# A nanobody on the helical face of MJ0142

The binder covered a largely helical surface, with adjoining loops, on the putative toxin MJ0142 from Methanocaldococcus jannaschii. Aromatic and aliphatic side chains lay there among glutamates and lysines. Every structure and binding outcome described here was computed rather than measured.

Target sequence: MRLKIMELRYKRELEKLIEKAEKSLEASENLYNSEFYDFAVSRIYYSMFYCVKALLLTKEINPKKHSGVLKMFAKEFIKTNELDVELFEYINEAYNYRQTADYDATIEIKKEEAEYLLHKGHIFLNKTKKYLISKNILKGENDNTKS

Starting nanobody (VHH): QVQLVESGGGLVQPGGSLRLSCAASGFTDDDDNFNWVRQPPGKGLEWVSGIYMEYDLETYADSVEGRFTIIRDNDKKMVYLQMTSLKTEDTAVYYCAKDSGGGGGRFGRYRRFESEGQGTQVTVSS

This is the structural model for those sequences.
Amino acid sequence: MRLKIMELRYKRELEKLIEKAEKSLEASENLYNSEFYDFAVSRIYYSMFYCVKALLLTKEINPKKHSGVLKMFAKEFIKTNELDVELFEYINEAYNYRQTADYDATIEIKKEEAEYLLHKGHIFLNKTKKYLISKNILKGENDNTKS
Amino acid sequence: QVQLVESGGGLVQPGGSLRLSCAASGFTDDDDNFNWVRQPPGKGLEWVSGIYMEYDLETYADSVEGRFTIIRDNDKKMVYLQMTSLKTEDTAVYYCAKDSGGGGGRFGRYRRFESEGQGTQVTVSS
Repeated sequence: MRLKIMELRYKRELEKLIEKAEKSLEASENLYNSEFYDFAVSRIYYSMFYCVKALLLTKEINPKKHSGVLKMFAKEFIKTNELDVELFEYINEAYNYRQTADYDATIEIKKEEAEYLLHKGHIFLNKTKKYLISKNILKGENDNTKS
Repeated sequence: QVQLVESGGGLVQPGGSLRLSCAASGFTDDDDNFNWVRQPPGKGLEWVSGIYMEYDLETYADSVEGRFTIIRDNDKKMVYLQMTSLKTEDTAVYYCAKDSGGGGGRFGRYRRFESEGQGTQVTVSS
């Protein structure tokens, strides 16, 4: 039962997470266009991170740490074949790029790397929203078009 | 010191099977992501399969999915590649490789494979 998985208070939090994911991706495009590739990659990662937090919330899982988020994503959505393994690879790549740049001052994110991750960030967000709509959680309240 | 030693290659007919082994002396259970990469004759390295140890998650290149299975044995410190339904296109030297991380690389595993072993030759010919 889709609604028994989500209480009304979780629905509002899930919608905020998707909004944050959208805003983070939008910010990353602006940073990429301004050639701030390190910052762009950070925002791309957070866009994916918020998407995964929203997905986990549908299963009443709310990890507070990045390592727990990726582990539970793999366990609950990838190993179960609910989502394609490529999505795990995208967020894992973004995470590793961000982590490496943070710990090694000699690492500089290149334009091509940021461009690749930006493209994958859009795919990630779109597939997340499609999944949530297919489960009647976001339900794509295309009510916006009828108002 | 971590050393990766590949074995199990050989000559097989199309449709045949082989199991490659990677011995990883000095590894602990939690540390590393293992990958199989191959070098076909006259070509560069090509990623075949990998396992994310932390996530217990196996991944495969499209060209081998459904035919190859990556297997780990933590007790023996071994990673295997079980190959079935072999094709002439699978002819290559196969290497076990540690994932060197994502920094600087566009595709990560495809771009940053580092192998310390001699590899094992797999030849598929009729």

Numbering was sequential along each chain, not by an antibody scheme. Each mutant was made from, and compared with, the best design so far, called the incumbent.

## The CDR2 region and the CDR3 loop

Taken alone, Thr59Arg probably weakened predicted binding, and the starting design stayed. Binder Thr59, just past CDR2, had only grazed target Val85 and Glu89. Arginine lay against both and formed a salt bridge with Glu89, while the binder shifted and picked up CDR3 contacts. These gains did not explain the result.

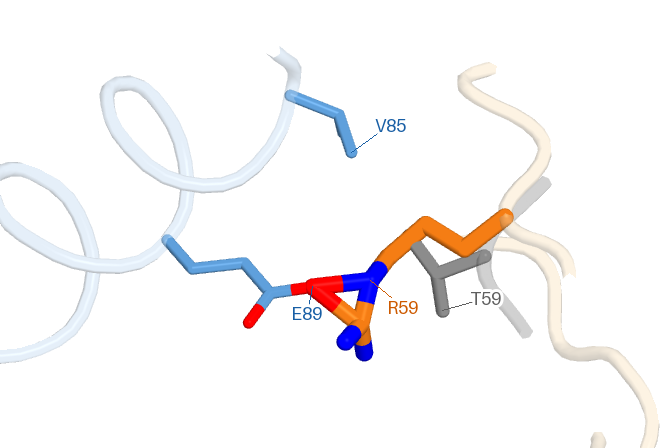
Thr59Arg beside target Val85 and Glu89, with the old side chain gray, the new one orange and target residues blue. Throughout, dashed lines are the polar contacts of just the one model drawn; a bond that most other predictions lack is treated as absent in the text.

Against the incumbent, Tyr52Ile/Gly102Val/Phe107Trp was predicted to be the weaker binder and was dropped. Binder Tyr52 had rested on target Phe88 and Glu89, while in CDR3 Gly102 had brushed target Asn96 and Phe107 had leaned on target Tyr116. The mutant could not be placed reliably. Losing the ring at position 52 was a plausible cause, though no change was isolated.

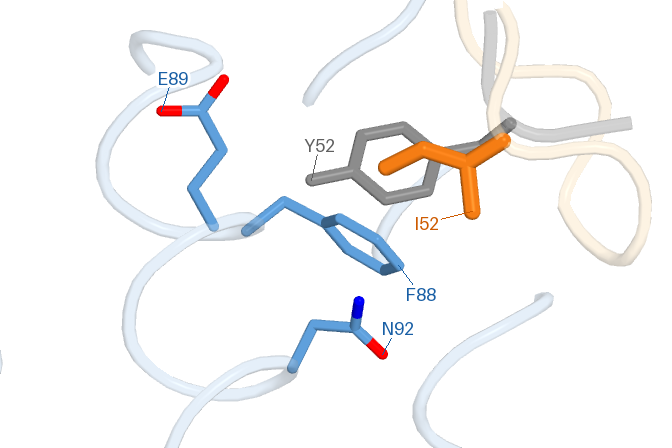
Tyr52Ile with target Phe88, Glu89 and Asn92.

Asp29Ser/Phe107Thr/Arg109Phe made the modelled binding stronger, and this mutant became the incumbent. In a shifted pose, binder Phe109 took over the contact with target Tyr116, whereas Arg109 had lacked a steady partner. Binder Thr107 hydrogen-bonded to target Glu93, and CDR1 position 29 stayed out of contact. Moving the ring along the loop may have let CDR3 satisfy both an aromatic and an acidic neighbour.

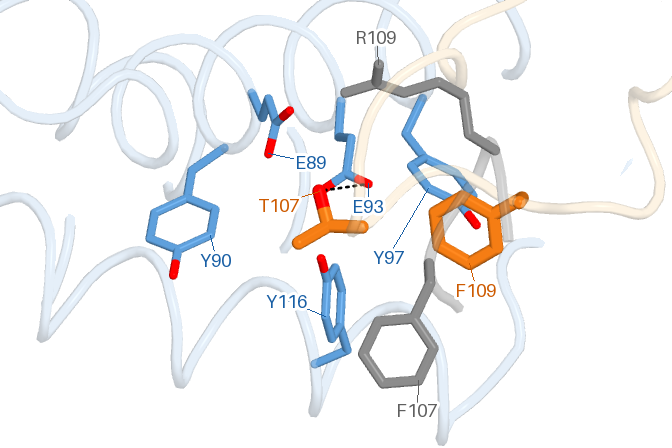
Phe107Thr and Arg109Phe near target Glu93, Tyr97 and Tyr116, with the old binder laid onto the new pose.

Swapping in Tyr52Arg/Tyr55Phe/Thr107Lys left a far weaker predicted binder, which was discarded. Binder Tyr52 had covered target Phe88, Glu89 and Asn92, and binder Tyr55 had lain against target Leu70, Lys71 and Phe88. Both tyrosines were replaced, along with the threonine bonded to target Glu93, and no dependable pose remained. Disturbing both loops at once may have cost too much.

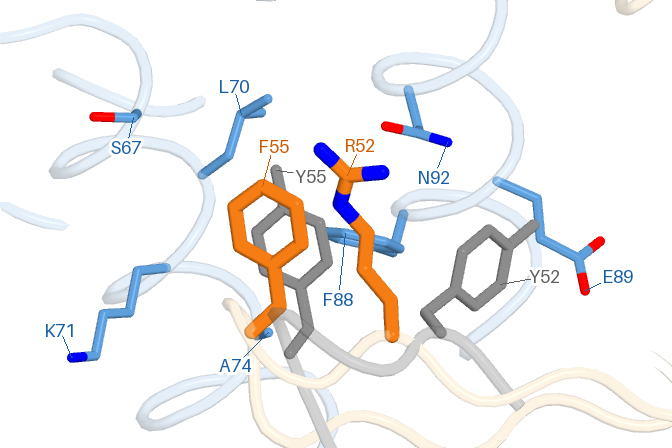
Tyr55Phe and Tyr52Arg among target Leu70, Lys71, Phe88, Glu89 and Asn92.

The Leu57Val/Gly108Ser/Arg112Lys/Phe113Tyr changes were about neutral for computed binding and were not kept. Binder Val57 retained target Ile78 and Phe88 but lost Val85. Binder positions 108 and 112 gave up faint contacts with target Glu93 and Thr100, and position 113 had none either way. The pose moved, and new contacts, including binder Thr59 against target Glu89, may have offset the losses.

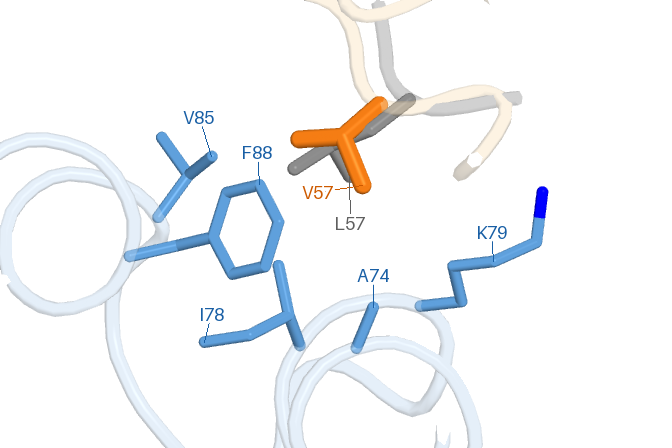
Leu57Val with target Ala74, Ile78, Lys79, Val85 and Phe88.

With Gly108Ser/Phe109Arg/Arg111Pro, predicted binding was roughly flat, and the incumbent stayed. Binder Arg109 lay on target Tyr116 as phenylalanine had, something its long chain and flat guanidinium group allow. Proline removed a salt bridge to target Glu113, and serine lost a light touch on target Glu93. In possible compensation, the shifted binder made backbone hydrogen bonds from Gly101 and Gly105 to target Asn92 and Glu89.

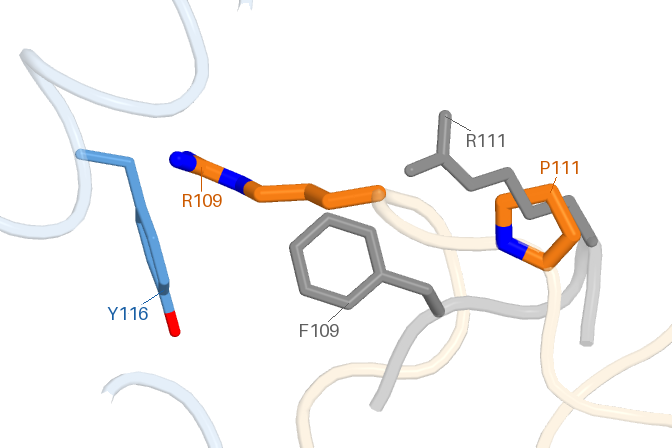
Phe109Arg and Arg111Pro with target Tyr116, the old binder overlaid on the new pose.

## Around target Phe88, Glu113 and Tyr116

On its own, the Leu57Val/Tyr110Arg pair was expected to bind more tightly than the incumbent, and replaced it. Binder Tyr110 had made no lasting contact, but arginine lay along target Tyr97 and formed a salt bridge with target Glu113. In CDR2, Val57 kept only target Phe88, while binder Thr59 settled against target Glu89. The new charge pair was an attractive explanation, although the valine's share could not be separated.

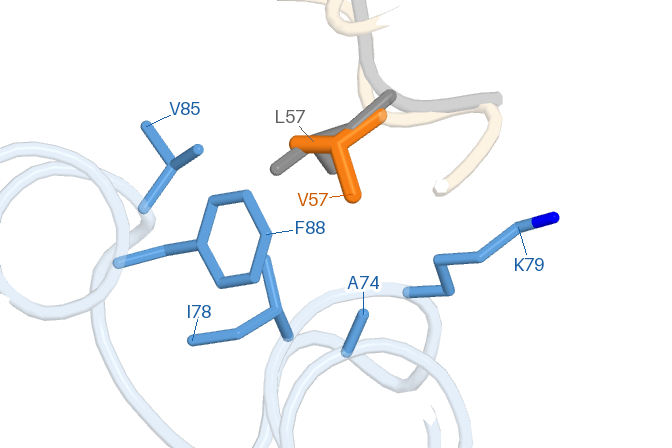
Leu57Val shown against target Ile78, Val85 and Phe88.

Versus that incumbent, Phe34Met/Gly104Ala/Gly108Ser/Arg112Lys was the stronger predicted binder, and all four changes were carried forward. Only the serine reached the target, grazing Glu93 and Tyr116. Binder Phe109 gained a backbone hydrogen bond to target Glu93, and binder Arg110 came off target Tyr97. The contacts gave no clear explanation, leaving an indirect effect on loop shape as a possibility.

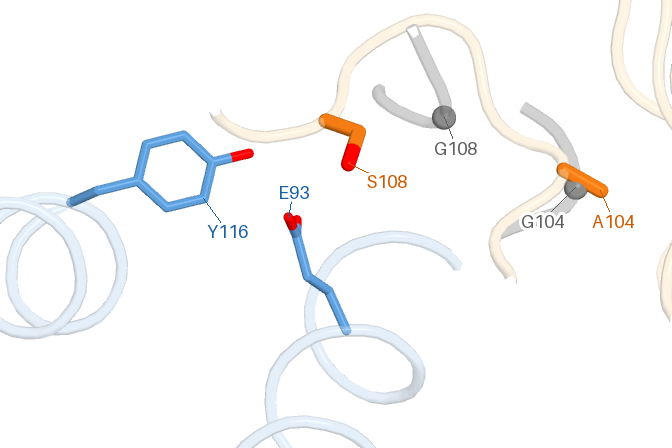
Gly108Ser and Gly104Ala with target Glu93 and Tyr116, the old binder overlaid on the new pose.

Tyr55Gln/Phe109Asn probably rendered the modelled binding weaker and was set aside. Binder Gln55 kept target Phe88 and reached Ala74, but lost Leu70 and Lys71. Binder Phe109 had spanned target Glu112, Glu113 and Tyr116, whereas asparagine held nothing steadily. Small amides presumably buried less surface than the rings had, despite new contacts from binder Thr107 and Arg110.

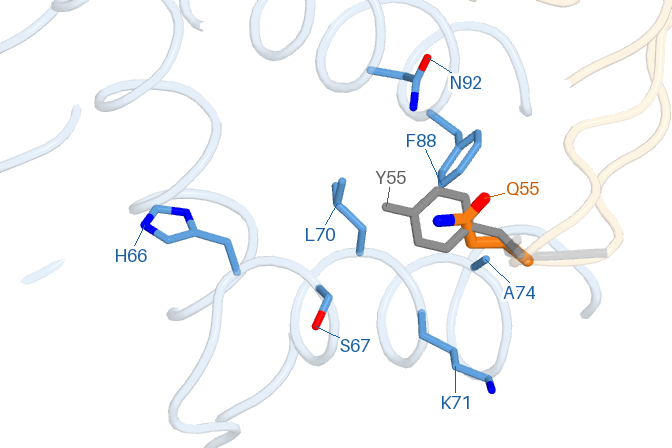
Tyr55Gln among target Leu70, Lys71, Ala74 and Phe88.

Introducing Thr28Ile/Met53Gln/Glu58Met/Phe109Pro left a weaker predicted binder, so the incumbent held. Binder positions 28 and 53 stayed off the target, and position 58 still only brushed target Val85. Binder Pro109 merely skimmed target Tyr97, Glu113 and Tyr116 and lost the backbone hydrogen bond to target Glu93. Proline, short and lacking an amide hydrogen, was the likeliest cause, though it was not tested alone.

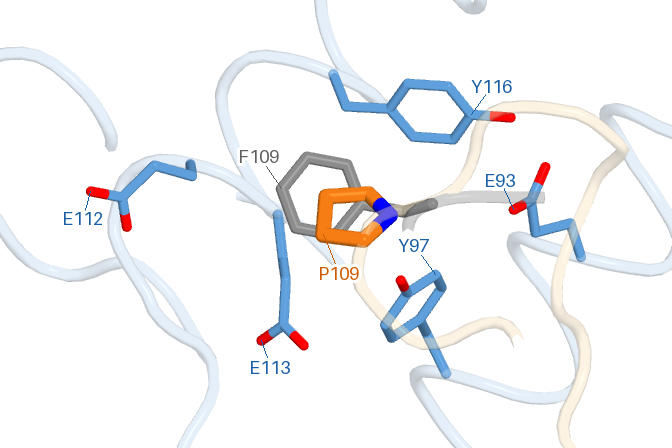
Phe109Pro with target Glu93, Tyr97, Glu112, Glu113 and Tyr116.

The Tyr55Trp/Val57Phe/Thr59Phe changes hurt computed binding badly and were rejected. Binder Tyr55 and Val57 had shared target Phe88, with binder Thr59 nearby on target Glu89. With all three enlarged, no trustworthy pose emerged. Crowding of this closely fitted patch was a reasonable inference.

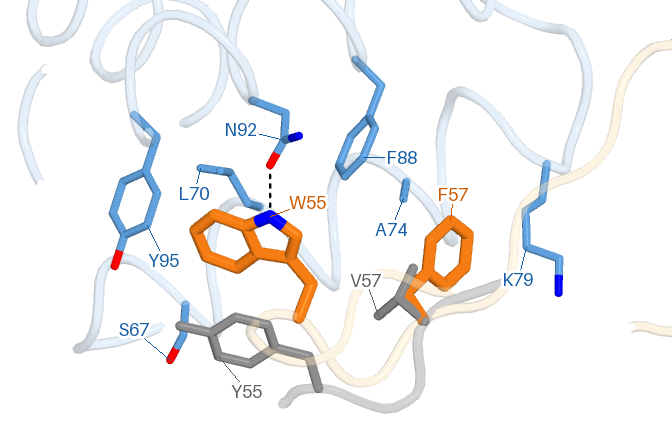
Tyr55Trp and Val57Phe near target Leu70, Ala74, Lys79 and Phe88, the old binder overlaid on the new pose.

## CDR3 along target Glu89 and Glu93

With Ser108Gly, predicted binding went up, and this reversion became the incumbent. Binder Ser108 had lightly touched target Glu93 and Tyr116, and glycine grazed only Glu93, so direct contacts did not account for the gain. Glycine may have allowed a more comfortable backbone turn. The result suggested that serine had been a passenger in the earlier successful group.

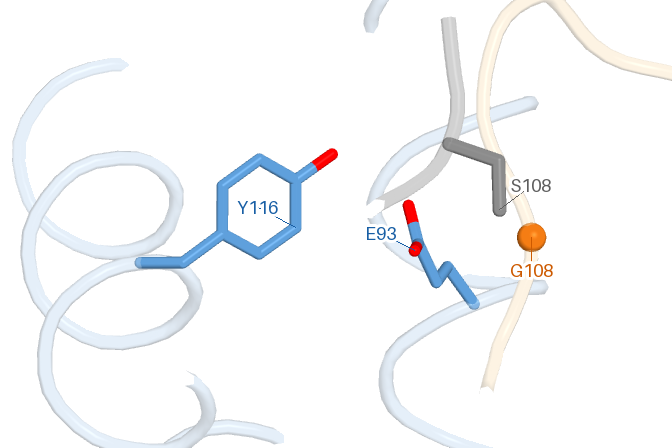
Ser108Gly beside target Glu93 and Tyr116.

Taken alone, Gly105Lys was predicted to bind far less tightly than the incumbent and was dropped. Binder Gly105 had scarcely met target Glu89, while lysine lay against it and formed a salt bridge. Other contacts appeared, but the binder lost those from Val57 to target Ile78, from the Gly101 backbone to target Asn96, and from the Thr107 side chain to target Tyr116. The charge pair apparently came at the expense of the wider fit.

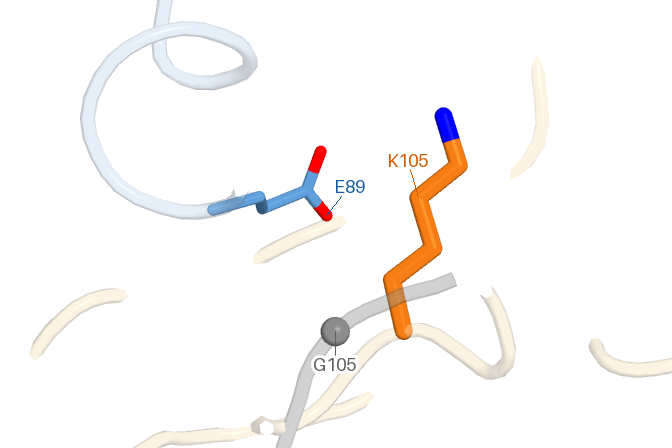
Gly105Lys beside target Glu89.

Compared with the incumbent, Glu54Tyr/Thr107Leu was the weaker modelled binder and was not retained. Binder position 54 still rested on target Lys71, but without a complementary charge. Binder Leu107 spread over target Glu89, Tyr90, Glu93 and Tyr116, replacing threonine's hydrogen bond to Tyr116. Binder Gly101 also lost its bond to target Asn96, although binder Glu58 gained a salt bridge to target Lys79. A greasy side chain between glutamates may have been a poor trade.

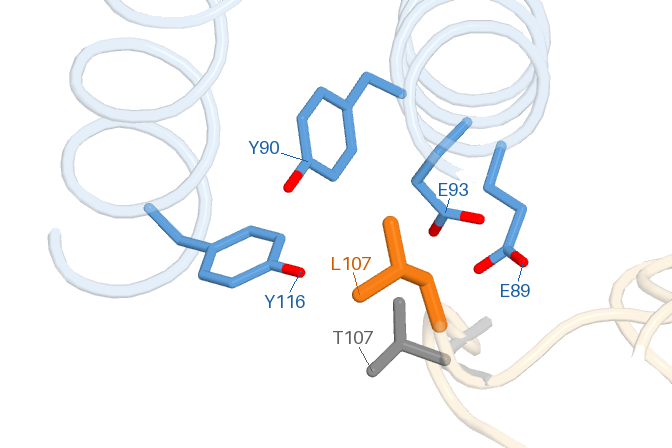
Thr107Leu among target Glu89, Tyr90, Glu93 and Tyr116.

## The hydrophobic patch and the acidic flank

Tyr52Val/Val57Tyr/Thr59Val/Gly101Gln made predicted binding much weaker, and the incumbent stood. The changes removed the ring lying on target Phe88, Glu89 and Asn92 and added bulk beside target Ala74 and Ile78. They also replaced the threonine on target Glu89 and the glycine bonded to target Asn96. The mutant had no reliable placement, so no single change could be blamed.

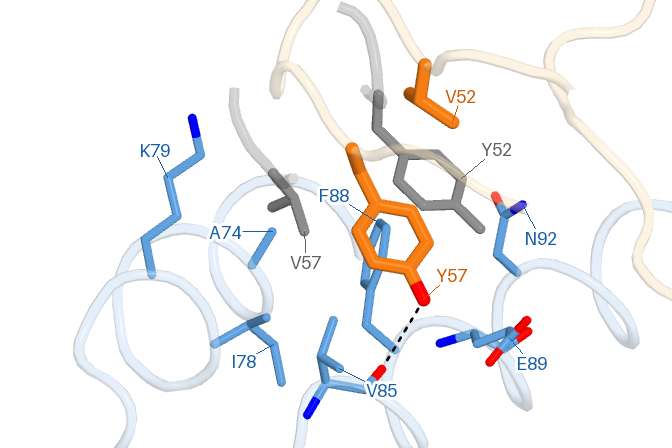
Val57Tyr and Tyr52Val with target Ala74, Ile78, Phe88, Glu89 and Asn92.

Swapping in Arg110His left a weaker predicted binder, so arginine stayed. Binder Arg110 had formed a salt bridge with target Glu113 and a hydrogen bond to the backbone of target Glu108. Histidine, shorter and mostly uncharged, made neither, and contacts rearranged in both loops. Together with the earlier uninvolved tyrosine, this suggested a need for reach and positive charge.

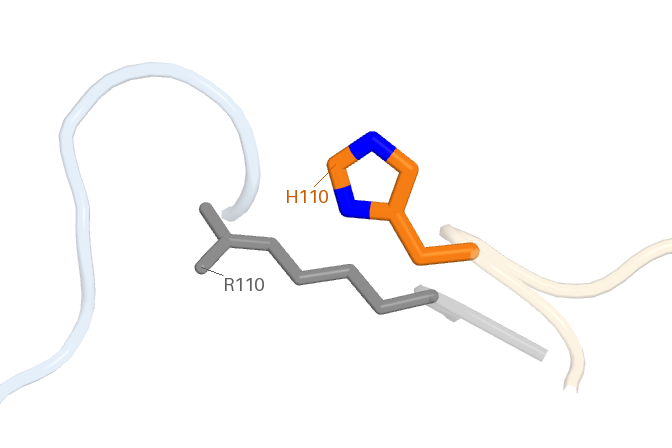
Arg110His, with the old binder overlaid on the new pose and no target residue near enough to draw.

## The whole interface

The best design was the incumbent produced by Ser108Gly. It carried Asp29Ser/Phe34Met/Leu57Val/Gly104Ala/Phe107Thr/Arg109Phe/Tyr110Arg/Arg112Lys, had a confidently modelled interface and was predicted to bind far better than the start.

Final sequence: QVQLVESGGGLVQPGGSLRLSCAASGFTSDDDNMNWVRQPPGKGLEWVSGIYMEYDVETYADSVEGRFTIIRDNDKKMVYLQMTSLKTEDTAVYYCAKDSGGGAGRTGFRRKFESEGQGTQVTVSS

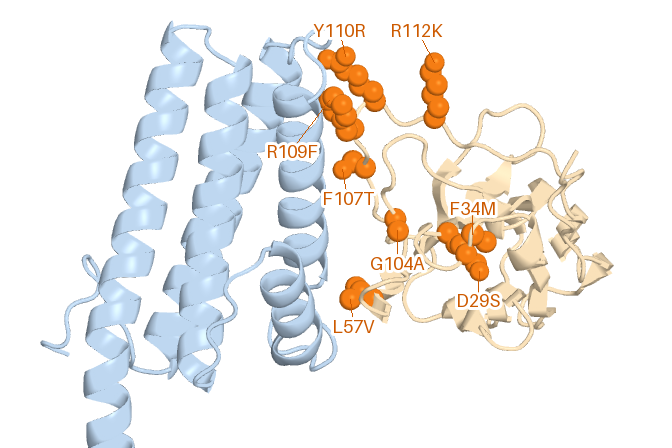
The final complex, with the target pale blue, the binder pale orange and side chains that differ from the start as orange spheres.

Around target Phe88, the predictions favored tyrosines at binder positions 52 and 55, a modest aliphatic residue at 57 and threonine at 59. Binder Asp56, never varied, paired with target Lys79. In CDR3 they favored glycines at 105 and 108, a small hydrogen-bonding residue at 107, a large side chain such as phenylalanine at 109, and arginine at 110 reaching target Glu113. The backbone of binder Gly101 held target Asn96.

The predictions went against mutants that crowded CDR2, removed its tyrosines, enlarged binder position 107 or shortened 109. Positive charge suited binder position 110, but new salt bridges to target Glu89, from binder position 59 or 105, brought no predicted benefit.